The target is a DUF309 domain-containing protein from Maritimibacter.

Target sequence: MTLPPHIPGQNARPPEGSIPTGVNEGKRLFAKGYFWEAHEAWEPVWMDLEEDSAERALVQGMIQIANARLKLVMGRAKAAARIAEIAERHLSDAGSLDGADWARREMESLMADVGKKGAV

Starting binder sequence: SPEEKRRLKKELLEELREEYDRKAERLKRKAERELERRGGEGAEEIFEDFKEGKTDLFEDYMERSNRVVEAFRRL

Backbone model:
């Protein structure tokens, strides 16, 4: 992706249909700092999963981790901390799925960063 | 009974999904009607308003779906 990450209220959204969907696609976007785009990549995945499944809880947690990261970039540390707590609950519901290791590492990193920002 | 709880949970979750689908379609149709009314003018603004509304609707649907699952976990 050659465009800068989308930050709501600061720049334009990427062109419609330009964001690939999928778990791994969202992870690649997330790793590059494209948090809004990762959320968009994961939405269809979440929609297609069974409502009461551990997989859906995992993807919901991942979406909320991206939402919290986006709030941090926007300078909204309190909102980020609240969303991070929501994400943590969803990851707990997901249990020990294989994909959960990535999300748990990102969750730990997020909580550390939210704690630093919240101290300010 | 466990079977009755499972059936009720499934029905409530299906209702939430149907409600989301209806609301999302309503937002889409509202945007389409506004675009037609304006003869295509302001398409970018109308699209951005639609996406913002749909994002809010999706977040609400996720939250409500999760609350149903949590409530039945306690029963």
């Amino acid at each position: 992706m050659t465009l800068p990450p989308h930050i709501p209220g600061q720049n334009a959204r990427p062109p419609e249909g330009s964001i690939p969907t999928g778990v791994n696609e969202g992870k690649r976007l997330f790793a590059k700092g494209y948090f809004w785009e990762a959320h968009e990549a994961w939405e269809p995945v979440w929609m297609d999963l069974e409502e009461d499944s551990a997989e859906r809880a995992l993807v919901q947690g991942m979406i909320q981790i991206a939402n919290a990261r986006l709030k941090l970039v926007m300078g909204r540390a309190k909102a980020a901390a609240r969303i991070a707590e929501i994400a943590e609950r969803h990851l707990s519901d997901a249990g020990s799925l294989d994909g959960a290791d990535w999300a748990r590492r990102e969750m730990e990193s997020l909580m550390a960063d939210v704690g630093k920002k919240g101290a300010v | 009974s466990p079977e009755e709880k499972r059936r009720l949970k499934k029905e409530l979750l299906e209702e939430l999904r149907e409600e989301y689908d209806r609301k999302a379609e309503r937002l889409k149709r509202k945007a389409e009607r506004e675009l037609e009314r304006r003869g295509g003018e302001g398409a970018e603004e109308i699209f951005e308003d639609f996406k913002e509304g749909k994002t809010d609707l999706f977040e609400d649907y996720m939250e409500r779906s999760n609350r149903v699952v949590e409530a039945f976990r306690r029963l």

Every structure and every effect on binding described here was predicted by computer, and none was measured.

The first candidate carried M62I, in the binder's second helix, and predicted affinity fell. Met62 had lain against the target's Trp46, Gln60 and Ile63, with a backbone hydrogen bond to Gln60. The variant could not be placed reliably on the target. Isoleucine is also hydrophobic, but it is shorter and branches near the backbone, so it may have lacked the reach and flexibility to fit there.

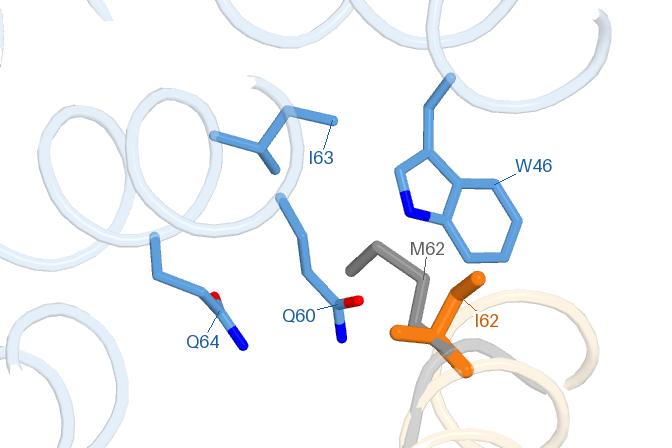
M62I overlaid on the earlier pose near Trp46, Gln60, Ile63 and Gln64, with the old side chain gray, the new one orange and target residues blue. These views use one predicted model apiece and draw its polar contacts as dashes; the text counts only contacts that most of the models share.

S65G, a turn farther along, was computed to be unfavorable. Ser65 had only grazed the target's Glu51 and Arg56, yet the glycine variant had no dependable binding mode. So little contact hardly explains the loss; glycine's tendency to loosen a helix is a plausible cause.

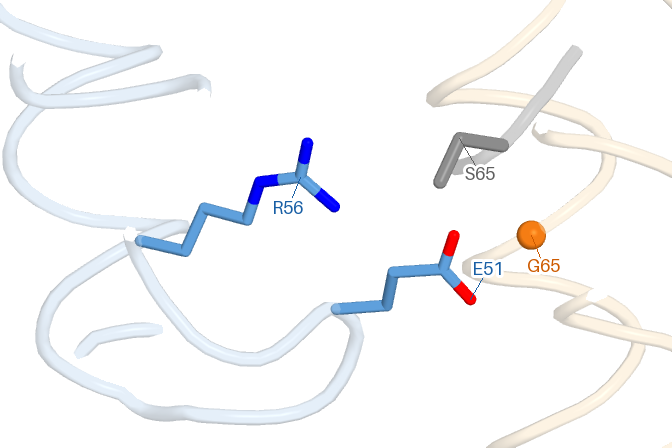
S65G beside the target's Glu51 and Arg56.

Predicted affinity also dropped with R73Y, near the end of that helix. Arg73 had made no persistent contact with the target, so no broken interaction accounts for the uncertain placement of the tyrosine variant. The starting design remained the incumbent.

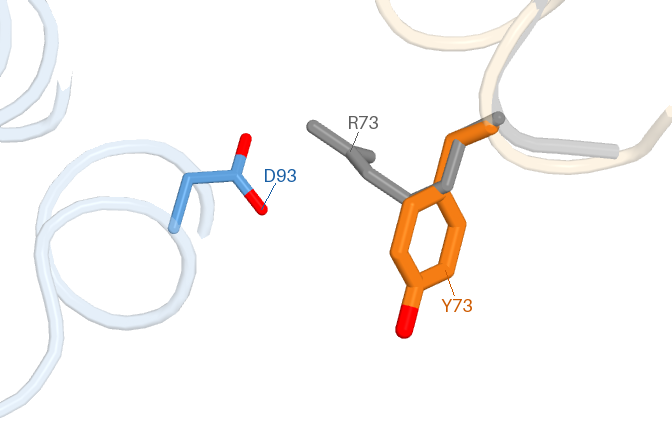
R73Y overlaid on the earlier pose, with the target's Asp93.

With E59D, predicted affinity rose. Glu59 had hydrogen-bonded to the target's Asn67, and Asp59 kept that bond while adding one to His39. Removing a methylene apparently put the carboxylate where it could serve both partners. The binder's Phe58 also gained packing against His39, and its Arg73 formed a salt bridge with the target's Asp52. This candidate became the incumbent.

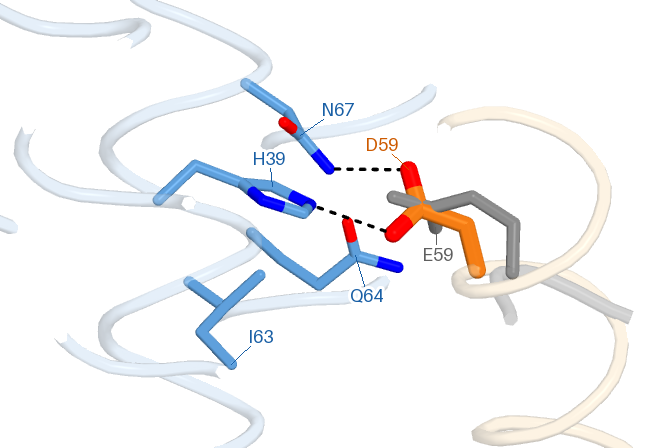
E59D among the target's His39, Ile63, Gln64 and Asn67.

The pair E44D/M62Q was computed to be strongly unfavorable. The binder's Glu44 had merely brushed the target's Ala12, whereas Met62 sat in the patch around Trp46 and Ile63. No convincing complex emerged. A polar amide on that largely nonpolar surface is the likelier culprit, although the two substitutions were not separated.

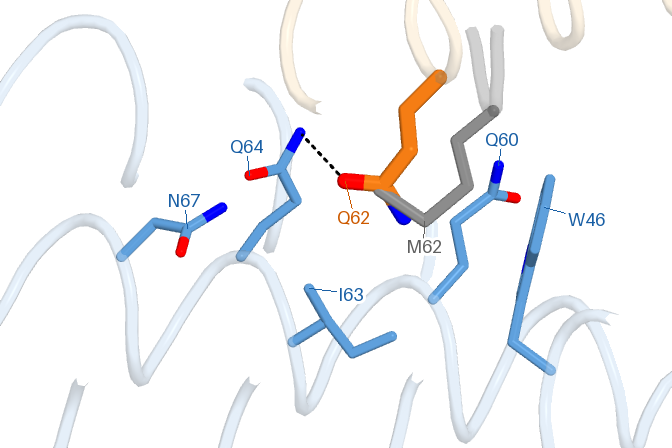
M62Q with the target's Trp46, Gln60, Ile63, Gln64 and Asn67.

T55A lowered predicted affinity. The binder's Thr55 had rested against the target's His39, and with alanine in its place the binder's position became uncertain. In this background, the smaller side chain may have given up useful packing.

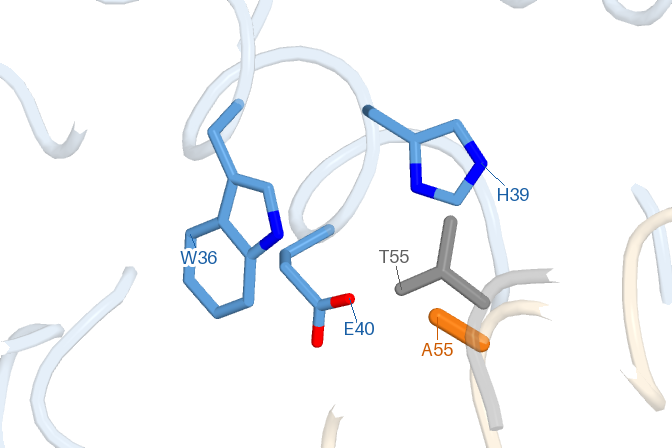
T55A near the target's Trp36, His39 and Glu40.

Predicted affinity fell sharply with F58H. The binder's Phe58 had packed against His39, Glu43, Trp46 and Met47, in the middle of the target's helical face, and the histidine variant found no well-defined pose. Histidine keeps a flat ring but is smaller and more polar, which suggests that this site needs a substantial hydrophobic surface.

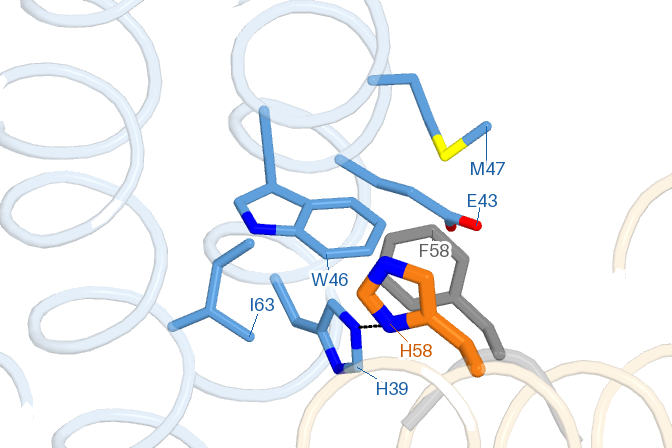
F58H against the target's His39, Glu43, Trp46, Met47 and Ile63.

T55A/R73K raised predicted affinity greatly. Ala55 still touched the target's His39, and Lys73 kept the salt bridge to the target's Asp52 while losing arginine's hydrogen bond to that residue's backbone. The larger change was a shift of the whole binder. Its Lys9, in the first helix, switched partners from Asp52 to Glu51, and its Leu13 lost contact with Glu51. The binder's Lys51 left the target's Arg13 and made a backbone hydrogen bond with Trp36, while the binder's Glu52 came against the target's Lys71.

Since T55A alone had been computed to be unfavorable and R73K was never tried alone, the gain belongs to the pair, probably through this new seating. Both were carried forward in the new incumbent.

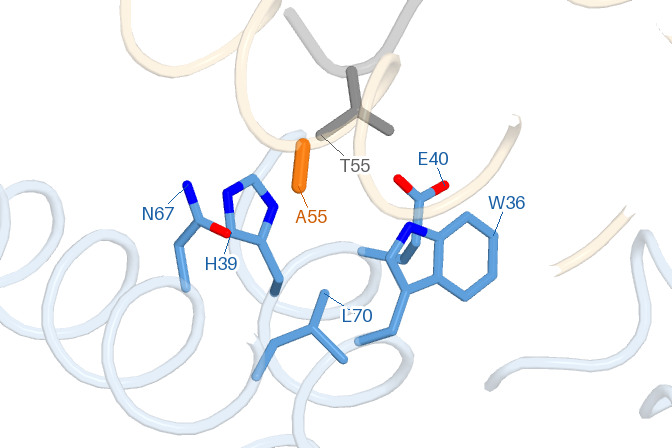
T55A with the target's Trp36, His39, Glu40, Asn67 and Leu70.

E48N/V69Y brought a steep fall in predicted affinity. At opposite ends of the contact strip, the binder's Glu48 had packed on the target's Pro8 and Met74, and its Val69 on the target's Glu51. The variant lacked a trustworthy pose. Asparagine may have been too short for the first site or tyrosine too bulky for the second; the pair does not tell us which.

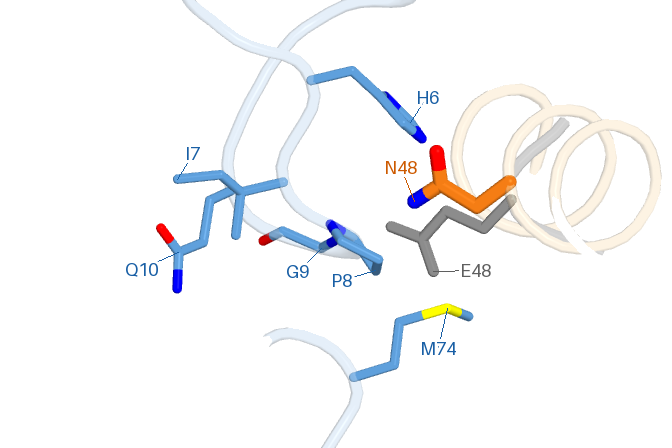
E48N overlaid on the earlier pose, near the target's His6, Pro8 and Met74.

A55S/D56Y was computed to be highly unfavorable. The binder's Ala55 had packed on His39, but serine only skimmed the target's Trp36 and Glu40. Its Asp56 had hydrogen-bonded to Asn67 and formed a salt bridge with Lys71, whereas tyrosine held no lasting contact. The binder shifted, recovering older contacts such as its Lys9 with the target's Asp52 and losing those gained with T55A/R73K. Removing the carboxylate could well have released the newer pose, though serine may have contributed.

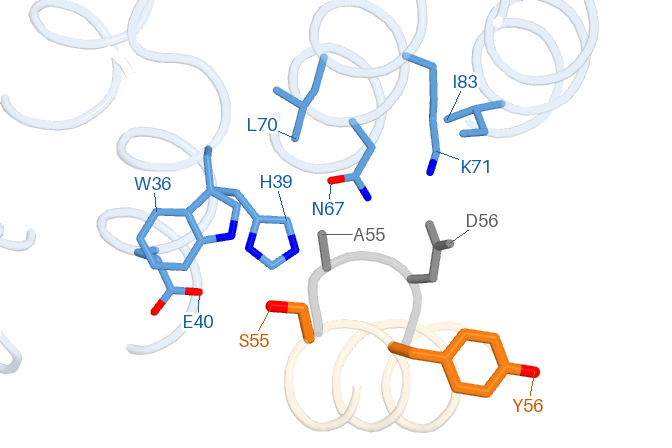
A55S/D56Y among the target's Trp36, His39, Glu40, Asn67 and Lys71.

Predicted affinity dropped heavily with K51L. The binder's Lys51 had lain along the target's His6, Pro14 and Trp36, with a backbone hydrogen bond to Trp36 and a salt bridge to Glu37. Leucine touched only Arg13, and the binder's Glu52 also came away from Lys71 and Met74. Lysine seems to suit this site because it offers both a long aliphatic stem for the rings and a positive tip for the acid.

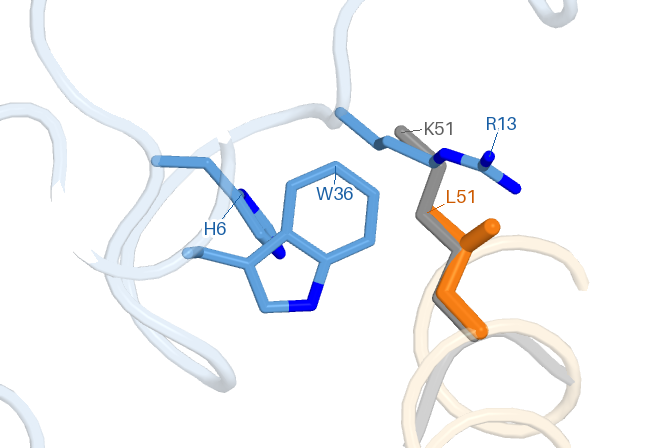
K51L, with the old binder overlaid on the new pose, near the target's His6, Arg13 and Trp36.

F47Y added just a hydroxyl, yet was computed to be very unfavorable. The binder's Phe47 had packed on Arg13 in the target's N-terminal loop, and the tyrosine variant could not be positioned with any certainty. The hydroxyl may have crowded the loop or been buried without a partner, but the contacts do not settle this.

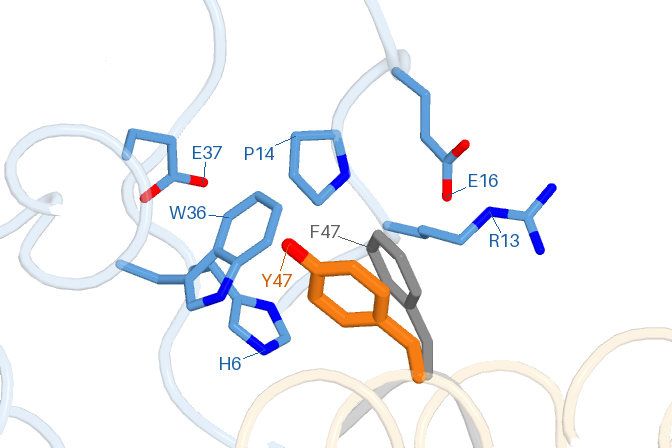
F47Y overlaid on the earlier pose, near the target's Arg13, Pro14, Glu16 and Trp36.

M62I was then tried on the current incumbent, and predicted affinity fell a long way. The binder's Met62 now packed on Gln64 as well as Trp46, Gln60 and Ile63, and isoleucine again left the complex ill-defined. The preference for methionine had survived the change in pose.

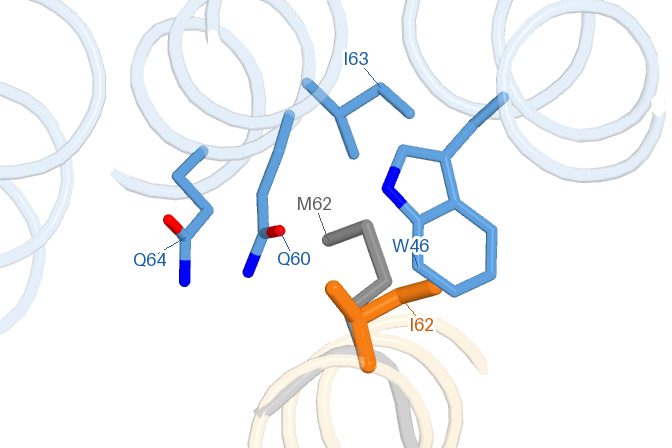
M62I overlaid on the incumbent's pose, with the target's Trp46, Gln60, Ile63 and Gln64.

The reversion D59E caused a large drop in predicted affinity. The binder's Asp59 had hydrogen-bonded to the target's His39 and Asn67 and packed against the latter, while the glutamate variant had no reliable pose. With the charge unchanged, side-chain length was the likely reason.

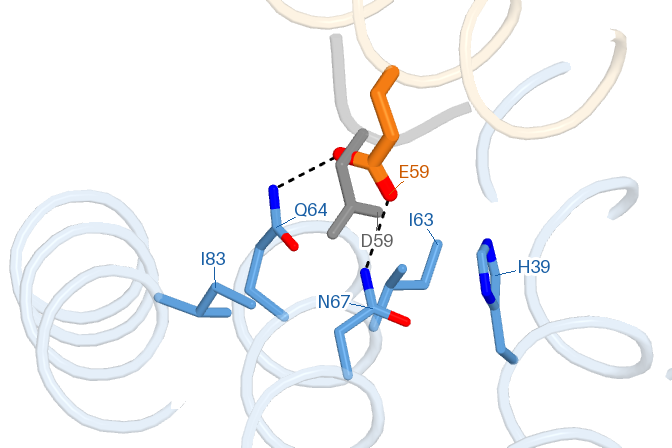
D59E near the target's His39, Gln64, Asn67 and Ile83.

D59Q, too, was computed to be unfavorable. Glutamine lost both of aspartate's hydrogen bonds and lay against the target's Ile83 instead. The binder's Ala55 left His39, and its Asp56 lost the bond to Asn67. New contacts elsewhere, including one between the binder's Glu63 and the target's Gln64, evidently did not compensate. Like glutamate, glutamine seemed too long for this polar site.

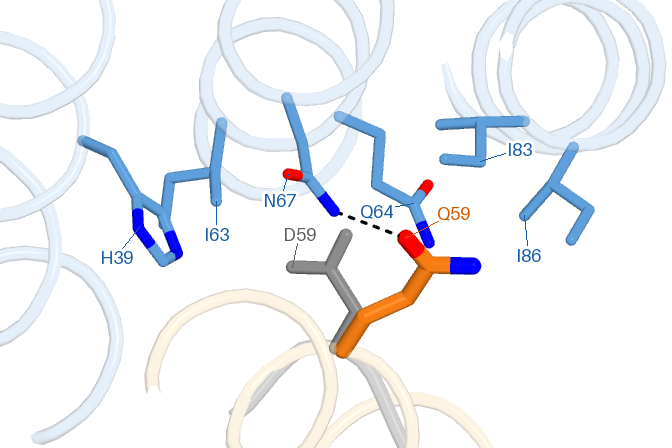
D59Q with the target's His39, Asn67, Ile83 and Ile86.

E48M increased predicted affinity. Met48 packed on the same target residues as Glu48 had, Pro8 and Met74, but both are nonpolar, and a thioether presumably suited them better than a carboxylate. Farther along the helix, Asp59 gained packing against the target's Gln64, and the binder's Glu63 hydrogen-bonded to that same residue. This candidate became the incumbent.

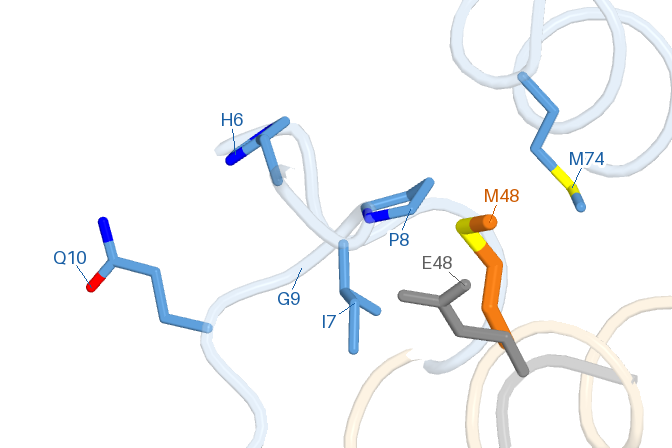
E48M beside the target's Pro8 and Met74 and the loop from His6 to Gln10.

For E44L/M62L, predicted affinity fell markedly. The binder's Glu44 had no regular partner on the target, while Met62 still occupied the site formed by Trp46, Gln60, Ile63 and Gln64. No credible pose was obtained. Branched leucine fitting poorly at position 62 would agree with the isoleucine results, but an effect of E44L cannot be excluded.

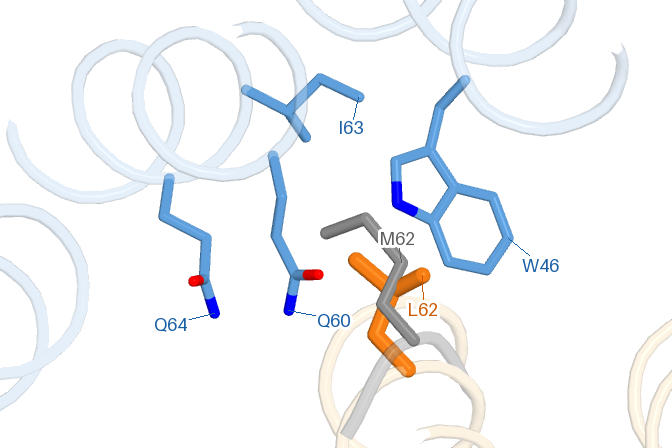
M62L overlaid on the earlier pose, with the target's Trp46, Gln60, Ile63 and Gln64.

D59L was computed to be unfavorable. Leucine packed on the target's Gln64, Asn67 and Ile83 but could not make aspartate's hydrogen bonds to His39 and Asn67. The binder's Glu52, Ala55 and Asp56 also lost contacts with Lys71, His39 and Asn67, respectively, although its Tyr20 gained Glu43 and Met47. Extra nonpolar packing appeared to be a poor exchange for the polar network.

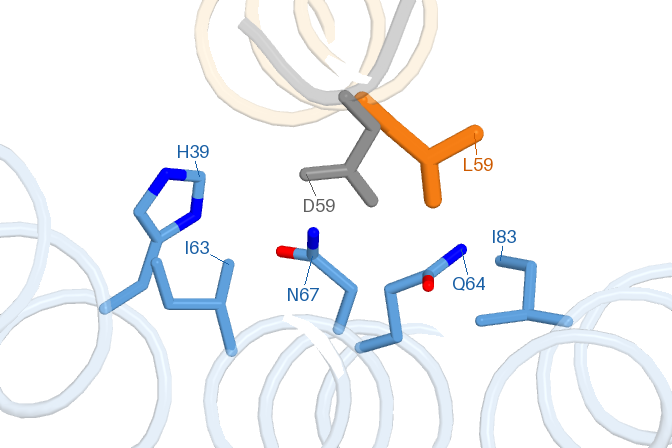
D59L among the target's His39, Ile63, Gln64, Asn67 and Ile83.

The best design overall was therefore the E48M candidate, which carried E48M/T55A/E59D/R73K. Its predicted affinity was far above that of the starting design, and its interface was modelled with confidence.

Final binder sequence: SPEEKRRLKKELLEELREEYDRKAERLKRKAERELERRGGEGAEEIFMDFKEGKADLFDDYMERSNRVVEAFKRL

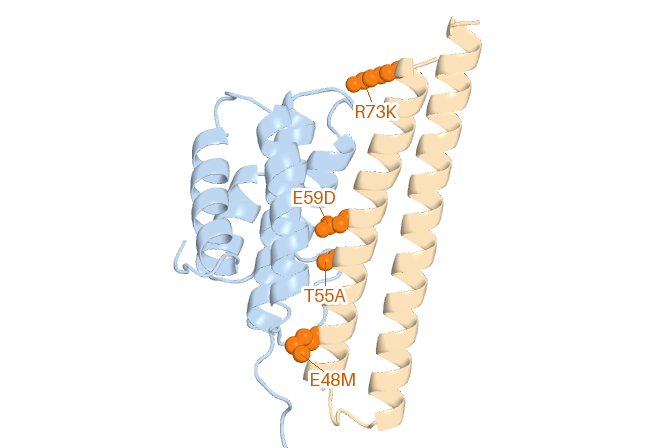
The final complex, with the target pale blue, the binder pale orange and the side chains that differ from the start shown as orange spheres.

The predictions favor a binder that lays one long helix across this target. At its center, they favor a hydrophobic aromatic ring at binder position 58, against the target's His39, Trp46, Met47 and Ile63, and a flexible, unbranched methionine at 62, beside Trp46. Binder position 59 wants the short carboxylate of aspartate, bonded to His39 and Asn67. Toward the target's N-terminal loop, the preferred binder residues are phenylalanine at 47 against Arg13, methionine at 48 against Pro8 and Met74, and lysine at 51 against Trp36 and Glu37.

Complementary charges line this core in the final model: the binder's Glu52 and Asp56 pair with the target's Lys71, its Lys54 with Glu40 and Glu43, and its Lys9 and Lys73 with Glu51 and Asp52, respectively. Most of these were not tested individually, and Ala55 and Lys73 were favored as a pair. The predictions argue against longer or nonpolar side chains at binder position 59, isoleucine at 62, histidine at 58, tyrosine at 47 or 73, leucine at 51 and glycine at 65.